Interviewer: The target is a resolvase/invertase-type recombinase catalytic domain-containing protein from Brevibacillus, possibly just one domain of it: MVAVFIRTASDDFRKTERQMESYMPHVKNVAHKVYIEIDVKTIDSDRPGLSQLIADIEAGLVNKVICHSAERISRNPVELGKFMQLANQKNVPLVFAE

The starting design is an 80-residue minibinder: STPKERRVLKELLEIFFEGYRLLRKGELDDKIVREIRRRVEGLDIGKNKDVKRALRSVNVVLVIYEFVKETQEDAKRANQ

In silico complex, binder last:
């Protein structure tokens, strides 16, 4: 199953529109599941979309991840590196739709 | 900010967080979205920047919903 990881700023719907447009070629007529995070400025460190995506990758449910860019996964290099290592271990390619 | 601006801001933030919660759960649908749009249409947005930003946040929820809705319809047709 293809995973679409969506992470957007909470106050810029025009950039959100462009991000959604960038995903369309990768999900047209393809069974997929979306994982959604809208960043709230004042804070949210719990990353529910990323956490669920990681759990589904670990469970072997994901065979490809579509996301906008690596920094949308995380701006923290340690967290990003751990994610990319997991995806590699599970043979899950990352496709950047930027 | 005025008391009116604070009430409008509070309403928009309530709409945003409720809509976002439902979107993450896959429980947002056209009926709820129509109600969200109706509630937003009843608000005087004005010029306050915090109110405008909260409105943009509601619009982010709606943009993602329309993407999810459209792509689920496409995936359904591909499986027929």
């Amino acid at each position: 199953m293809v995973a679409v990881f969506i992470r957007t700023a909470s106050d810029d719907f025009r950039k959100t529109e462009r991000q959604m447009e960038s995903y369309m070629p990768h999900v047209k007529n393809v069974a997929h599941k979306v994982y959604i995070e809208i960043d709230v400025k004042t804070i949210d460190s719990d990353r529910p979309g990323l956490s669920q995506l990681i759990a589904d990758i670990e469970a072997g449910l994901v065979n490809k991840v579509i996301c906008h860019s690596a920094e949308r996964i995380s701006r923290n290099p340690v967290e990003l590196g751990k994610f990319m290592q997991l995806a590699n271990q599970k043979n899950v390619p990352l496709v950047f739709a930027e | 900010s005025t008391p009116k601006e604070r009430r409008v801001l509070k309403e928009l933030l309530e709409i945003f967080f409720e809509g976002y919660r439902l979107l993450r759960k896959g429980e947002l649908d056209d009926k709820i979205v129509r109600e969200i749009r109706r509630r937003v249409e009843g608000l005087d947005i004005g010029k306050n920047k915090d109110v405008k930003r909260a409105l943009r946040s509601v619009n982010v929820v709606l943009v993602i919903y329309e993407f999810v809705k459209e792509t689920q319809e496409d995936a359904k047709r591909a499986n027929q």

Where do they meet?

Designer: Binder helix 1 lies against the target's I36, I38 and V40. Helix 3 runs from the target's S10–D11 loop, past F13, T16, M20 and M24, to N29 and H32. All structures and binding effects here are computed estimates, which only experiments could confirm.

Interviewer: The first candidate makes four binder substitutions: F17→Y, L23→G, I64→L and A75→V. F17 touches target V40, L23 touches target I36, and I64 sits among target I6, T16, I36 and I38. A75 grazes the target's N29–H32 stretch.

Designer: Predicted binding is much weaker, and no reliable complex emerges. Glycine removes a packing side chain and destabilizes helices, while leucine changes the shape at 64. Either could contribute.

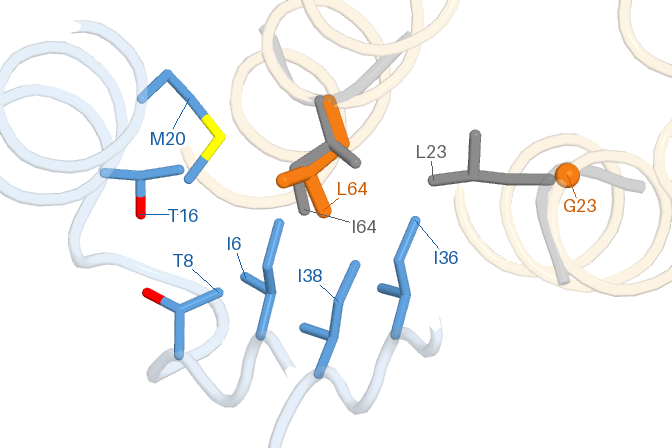
Binder I64→L and L23→G near target I6, T16, I36 and I38, with old side chains gray, new ones orange and target residues blue. Only one of the repeated predictions is pictured each time, with dashes for its possible hydrogen bonds; a bond that most other predictions lack is treated as absent in the text.

Interviewer: What about A78→S, where alanine rests against target N29?

Designer: Predicted binding is essentially unchanged, so the starting design remains the incumbent. Serine adds a hydrogen bond to N29, while binder R24 loses target P48. A bond at this edge may gain little over bonding with water.

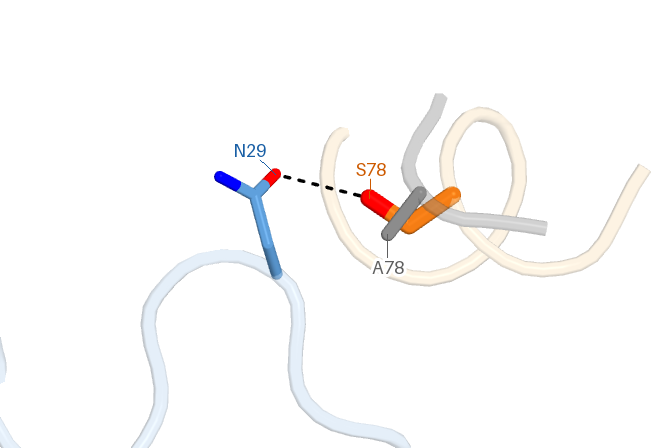
Binder A78→S beside target N29.

Interviewer: And R24→K? That arginine lies against target P48.

Designer: That gives weaker predicted binding. Lysine loses P48 and only brushes target I36. The charge is the same, so arginine's reach or flat tip probably matters.

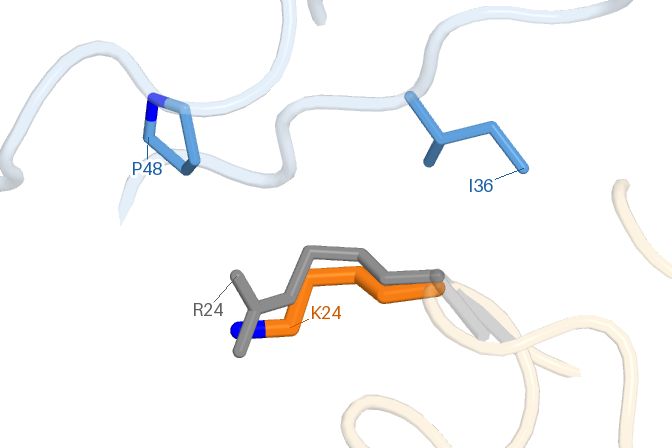
Binder R24→K with target I36 and P48.

Interviewer: Next is F17→Y alone, at the contact with target V40.

Designer: Predicted binding is stronger, making this the incumbent. Tyrosine keeps V40, and binder V63 picks up target F13. The hydroxyl may suit a partly exposed ring, though no new hydrogen bond to the target explains the gain.

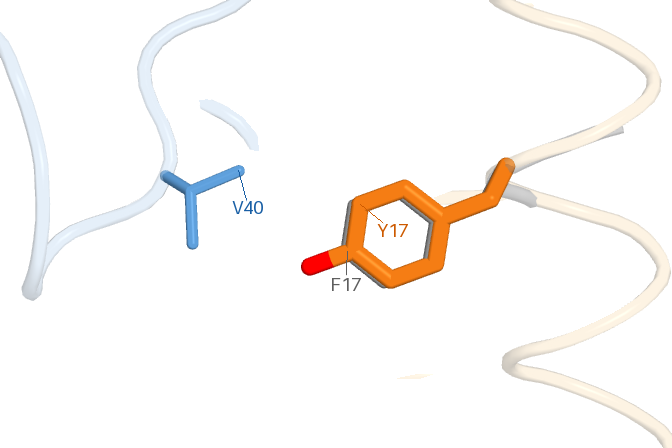
Binder F17→Y beside target V40.

Interviewer: How about L23→Q with E70→Q? Leucine meets target I36, and the glutamate hardly reaches target M24.

Designer: The pair weakens predicted binding. Q23 still meets I36, Q70 has no lasting contact, and binder Y20 loses target E37. A polar amide is plausibly a poorer partner for isoleucine, but the two effects aren't separated.

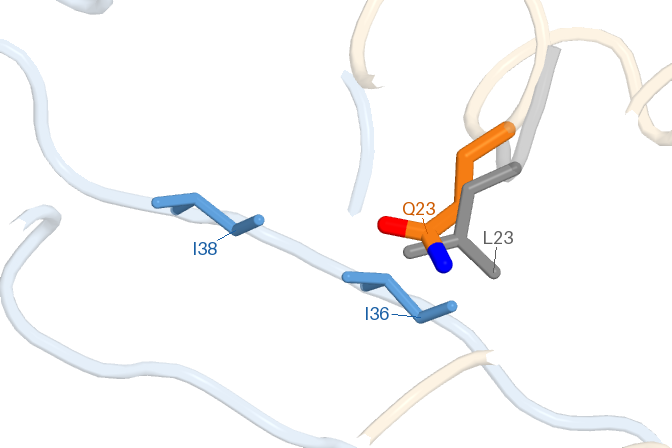
Binder L23→Q near target I36 and I38.

Interviewer: Now N59→K and V60→T. Both original residues touch target F13, and V60 also touches target I38.

Designer: Stronger predicted binding makes this the incumbent. K59 stays on F13. T60 trades F13 for target T16, keeps I38 and hydrogen-bonds to the backbone of target S10. Threonine offers valine's shape with a hydroxyl, which seems apt beside a loop, though lysine may share the credit.

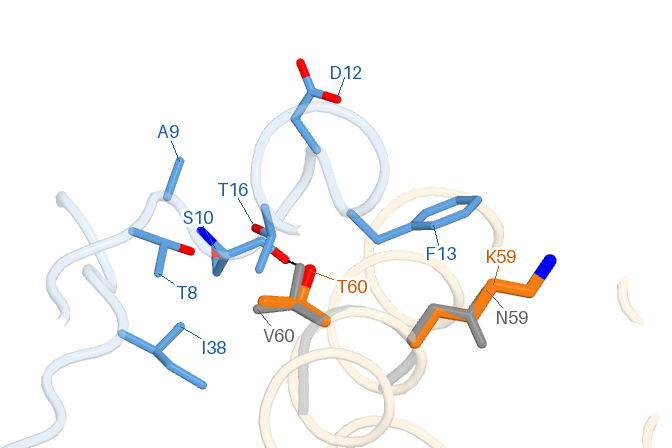
Binder V60→T and N59→K near target S10, F13, T16 and I38.

Interviewer: Take L23→Q, V63→P, E70→Y and Q72→P. L23 meets target I36, V63 meets target F13, T16 and E17, E70 skims target M24, and Q72 hydrogen-bonds to target H32.

Designer: Predicted binding is far weaker, without a dependable binding arrangement. Proline cannot donate a backbone hydrogen bond, so two of them probably disrupt helix 3.

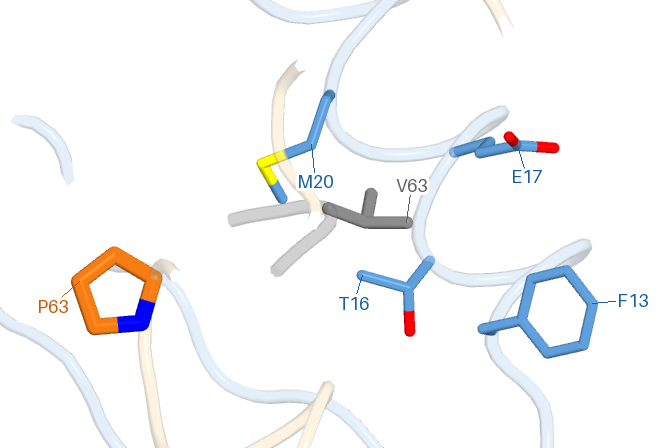
Binder V63→P, overlaid on the earlier design's pose, near target F13, T16, E17 and M20.

Interviewer: What of Y20→E, N48→D, L55→A and E70→K? Y20 lies on target E37 and I38 and hydrogen-bonds to I38's backbone. N48, in a loop, and L55 make no regular target contact, and E70 only grazes target M24.

Designer: Predicted binding comes out stronger, and the incumbent takes all four. E20 keeps only the packing against I38, while K70 now rests on M24, perhaps through its long hydrocarbon stem. Binder F16 and T60 gain packing with target S10, but binder F67 loses target V27. These mixed changes don't single out a cause.

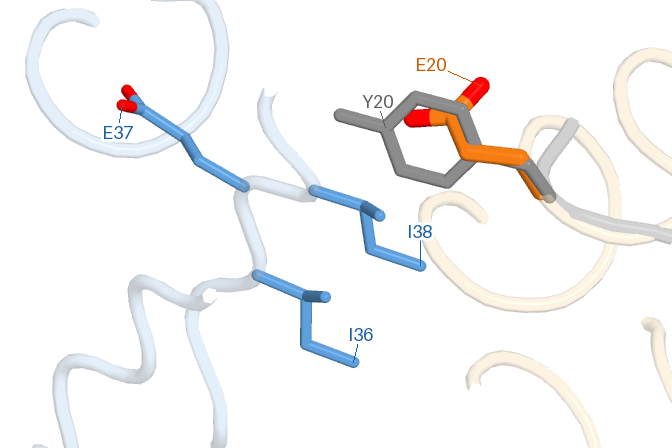
Binder Y20→E beside target I36, E37 and I38.

Interviewer: Consider F16→W, F67→R, K70→I and A75→G. F16 touches target S10, I38 and V40, and F67 nestles among target I6, M20, Y23 and M24. K70 rests on target M24, and A75 skirts target N29–H32.

Designer: Here predicted binding is much weaker. W16 keeps only V40, and I70 nearly loses M24. R67 forms salt bridges with target E17 and E21 but abandons I6, Y23 and M24. Exposed charge pairs probably cannot replace that hydrophobic packing.

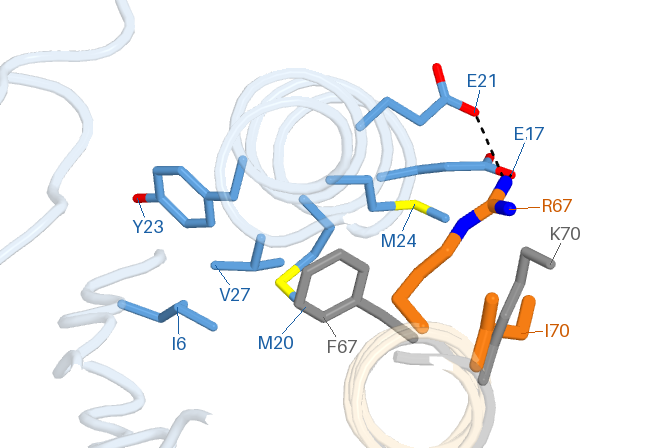
Binder F67→R and K70→I near target I6, E17, M20, E21, Y23 and M24.

Interviewer: Then Y17→L, R24→F, R53→F and F67→A? Y17 now only brushes target V40 and I43. R24 meets target P48, R53 meets target D11, and F67 fills the patch around target M20.

Designer: No convincing complex forms, and predicted binding is far weaker. Alanine would leave the ring's space empty, a likely cost among several.

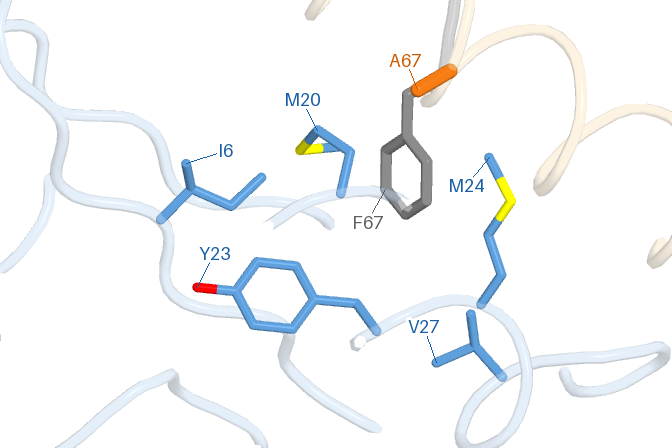
Binder F67→A with target I6, M20, Y23, M24 and V27.

Interviewer: Another candidate has R24→Y, R53→V, I64→R and K70→L. The old residues touch, respectively, the target's P48, D11, the cluster around I6 and I36, and M24.

Designer: Much weaker predicted binding, with no trustworthy placement. I suspect the large, charged arginine among hydrophobic side chains, though it isn't isolated.

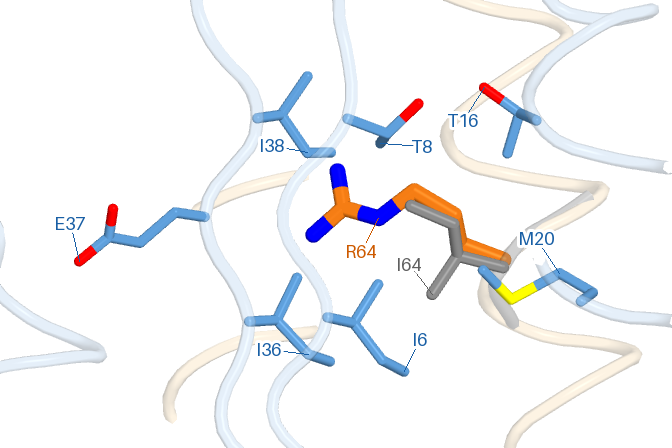
Binder I64→R, overlaid on the earlier design's pose, near target I6, T16, I36 and I38.

Interviewer: What happens with S57→R, V63→K, F67→E and Q72→Y? S57 and Q72 hydrogen-bond to target S10 and H32, respectively. V63 touches target T16 and E17, and F67 covers the patch around target M20.

Designer: Predicted binding becomes far weaker, and the binder's position is uncertain. Arginine may crowd the S10 loop, and glutamate would put charge against a greasy surface.

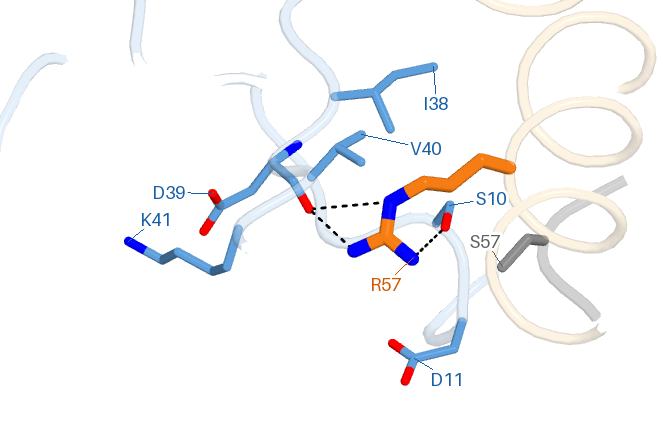
Binder S57→R near target S10, D11, I38 and V40.

Interviewer: And R53→F by itself, where arginine lies against target D11?

Designer: Predicted binding is weaker. The ring touches D11 and adds target V40, but binder S57 loses its bond to target S10's backbone. A positive side chain probably suits the acidic loop better.

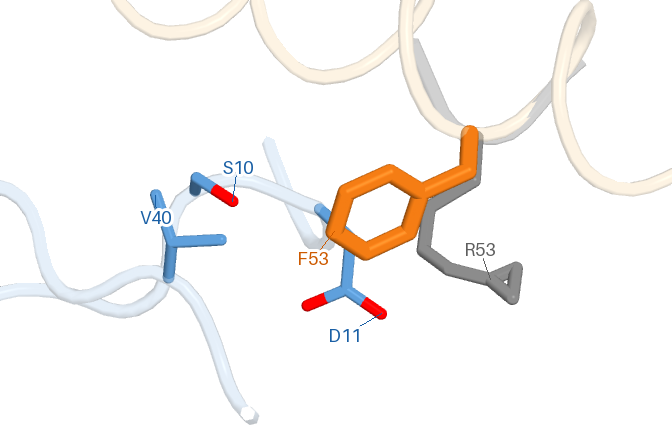
Binder R53→F with target S10, D11 and V40.

Interviewer: How does I64→H fare, amid target I6, T16, I36 and I38?

Designer: This one substitution makes predicted binding much weaker. Histidine reaches target M20 and hydrogen-bonds to target Y23, but loses I38. Binder F16, V63 and Q72 each lose a contact too. A flat, polar ring apparently fits this cluster poorly.

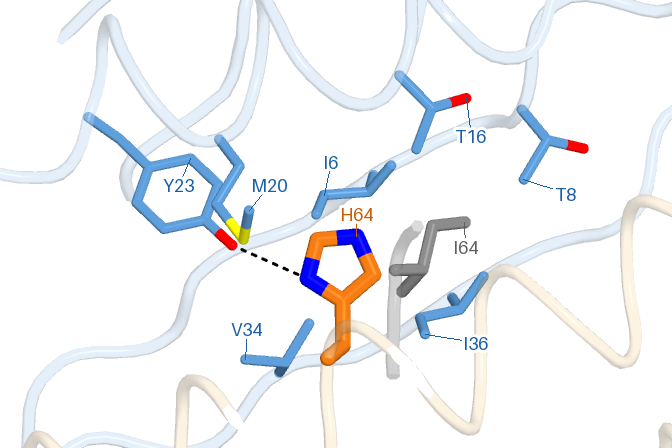
Binder I64→H among target I6, T16, M20, Y23 and I36.

Interviewer: Next come T60→N and V61→L. T60 bonds to target S10's backbone and touches S10 and target T16, while V61 hardly meets target I38.

Designer: Together they give weaker predicted binding. N60 hydrogen-bonds to T16 and the backbone of target A9 and S10, and L61 stays marginal. However, binder F16 and S57 lose packing with S10, and R56 swaps its backbone bond to target D11 for a salt bridge. The extra bonds may come at the expense of the neighbors' fit.

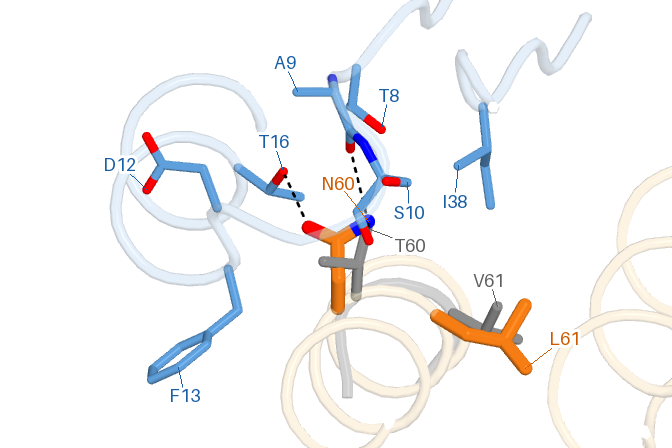
Binder T60→N and V61→L near target A9, S10, T16 and I38.

Interviewer: What about E20→Q, F67→I, D74→N and A78→G? E20 touches target I38, and F67 touches target I6, M20, Y23 and M24. A78 rests on target N29, which D74 just grazes.

Designer: Predicted binding ends up far weaker. Q20 keeps I38, and G78 nearly loses N29. I67 reaches only target E17 and M20, suggesting that hydrophobicity without the ring's size is insufficient, although the other substitutions may contribute.

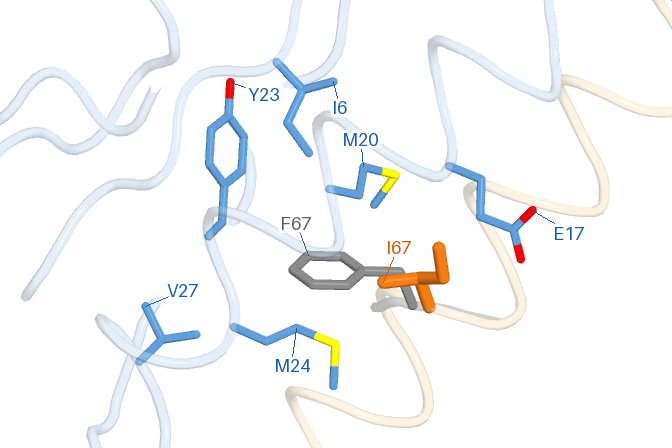
Binder F67→I with target I6, E17, M20, Y23 and M24.

Interviewer: Now Y17→N, E20→N, L23→F and D74→S. Y17 skims target V40 and I43, E20 meets target I38, L23 meets target I36, and D74 brushes target N29.

Designer: The result is much weaker predicted binding. F23 keeps I36 and S74 hydrogen-bonds to N29, but both asparagines largely lose the target, and binder F67 loses target I6. Asparagine is short and a poor helix former, so helix 1 may sit less securely.

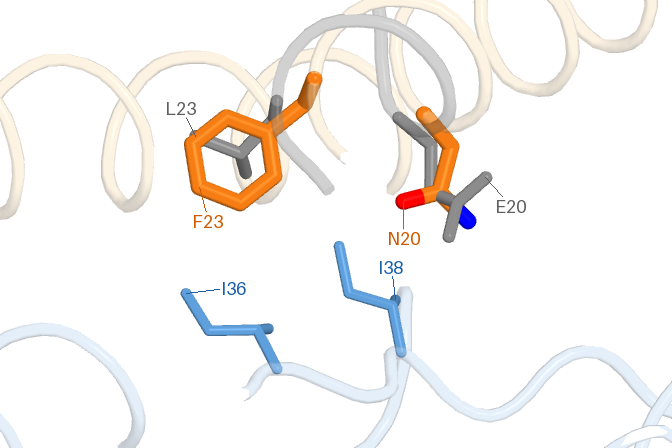
Binder L23→F and E20→N beside target I36 and I38.

Interviewer: What does R24→K do in the current incumbent, where arginine still touches target P48?

Designer: Predicted binding is far weaker this time. Lysine settles on target I36 instead of P48. That again suggests arginine's reach matters, though the contacts don't explain the larger penalty.

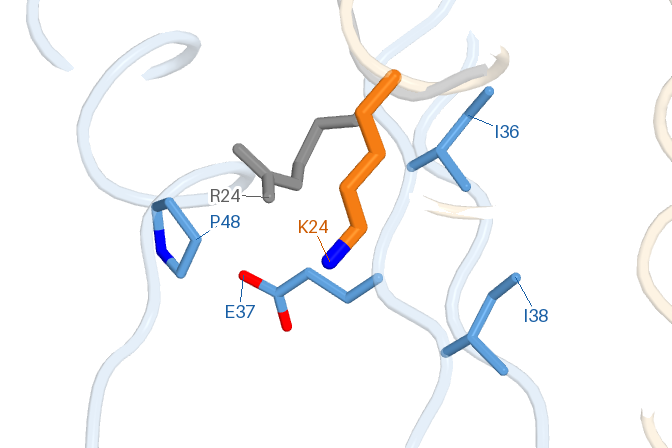
Binder R24→K near target I36, I38 and P48.

Interviewer: And Y17→I, E20→P, L23→V and A75→V? E20 and L23 touch target I38 and I36, respectively. Y17 lightly meets target V40 and I43, and A75 borders target N29–H32.

Designer: They leave predicted binding much weaker. V75 gains packing with target N29, V30 and A31, and V23 adds target V34. But I17 and P20 make only glancing contacts, and binder R53 and R56 loosen their hold on the target's D11 loop. Proline may distort helix 1.

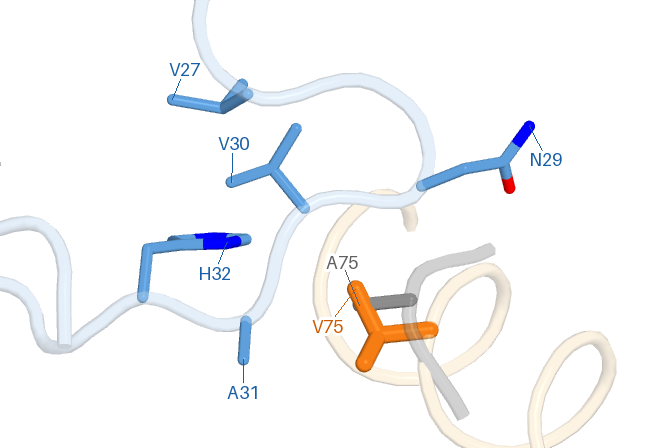
Binder A75→V beside target N29, V30, A31 and H32.

Interviewer: Which design is best overall?

Designer: The incumbent carrying F17→Y, Y20→E, N48→D, L55→A, N59→K, V60→T and E70→K. Its predicted binding is much stronger than the starting design's, with a confidently modelled interface: STPKERRVLKELLEIFYEGERLLRKGELDDKIVREIRRRVEGLDIGKDKDVKRAARSVKTVLVIYEFVKKTQEDAKRANQ

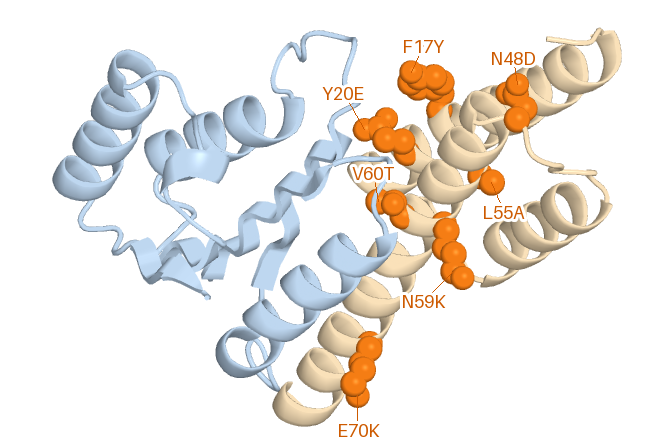
The final complex, with the target pale blue, the binder pale orange and side chains that differ from the start as orange spheres.

Interviewer: So what does this target want from a binder?

Designer: The predictions favor a hydrophobic center on helix 3: isoleucine at 64 against target I6, T16, I36 and I38, and phenylalanine at 67 against target I6, M20, Y23 and M24. The evidence for 64 is direct, whereas 67 only changes alongside other positions.

Around that center, they favor small hydroxyl side chains at 57 and 60 for target S10, arginine at 53 for target D11, and arginine at 24 for target P48. On helix 1, tyrosine is preferred to phenylalanine at 17, while F16 and L23 cover target V40, I38 and I36. Binder T71 and Q72 supply hydrogen bonds to target H32. E20, K59 and K70 belong to favored combinations, with their individual contributions unresolved.

The predictions argue against polar or charged residues at 64 and 67, prolines within the helices, and extra hydrogen bonds or salt bridges that cost existing packing.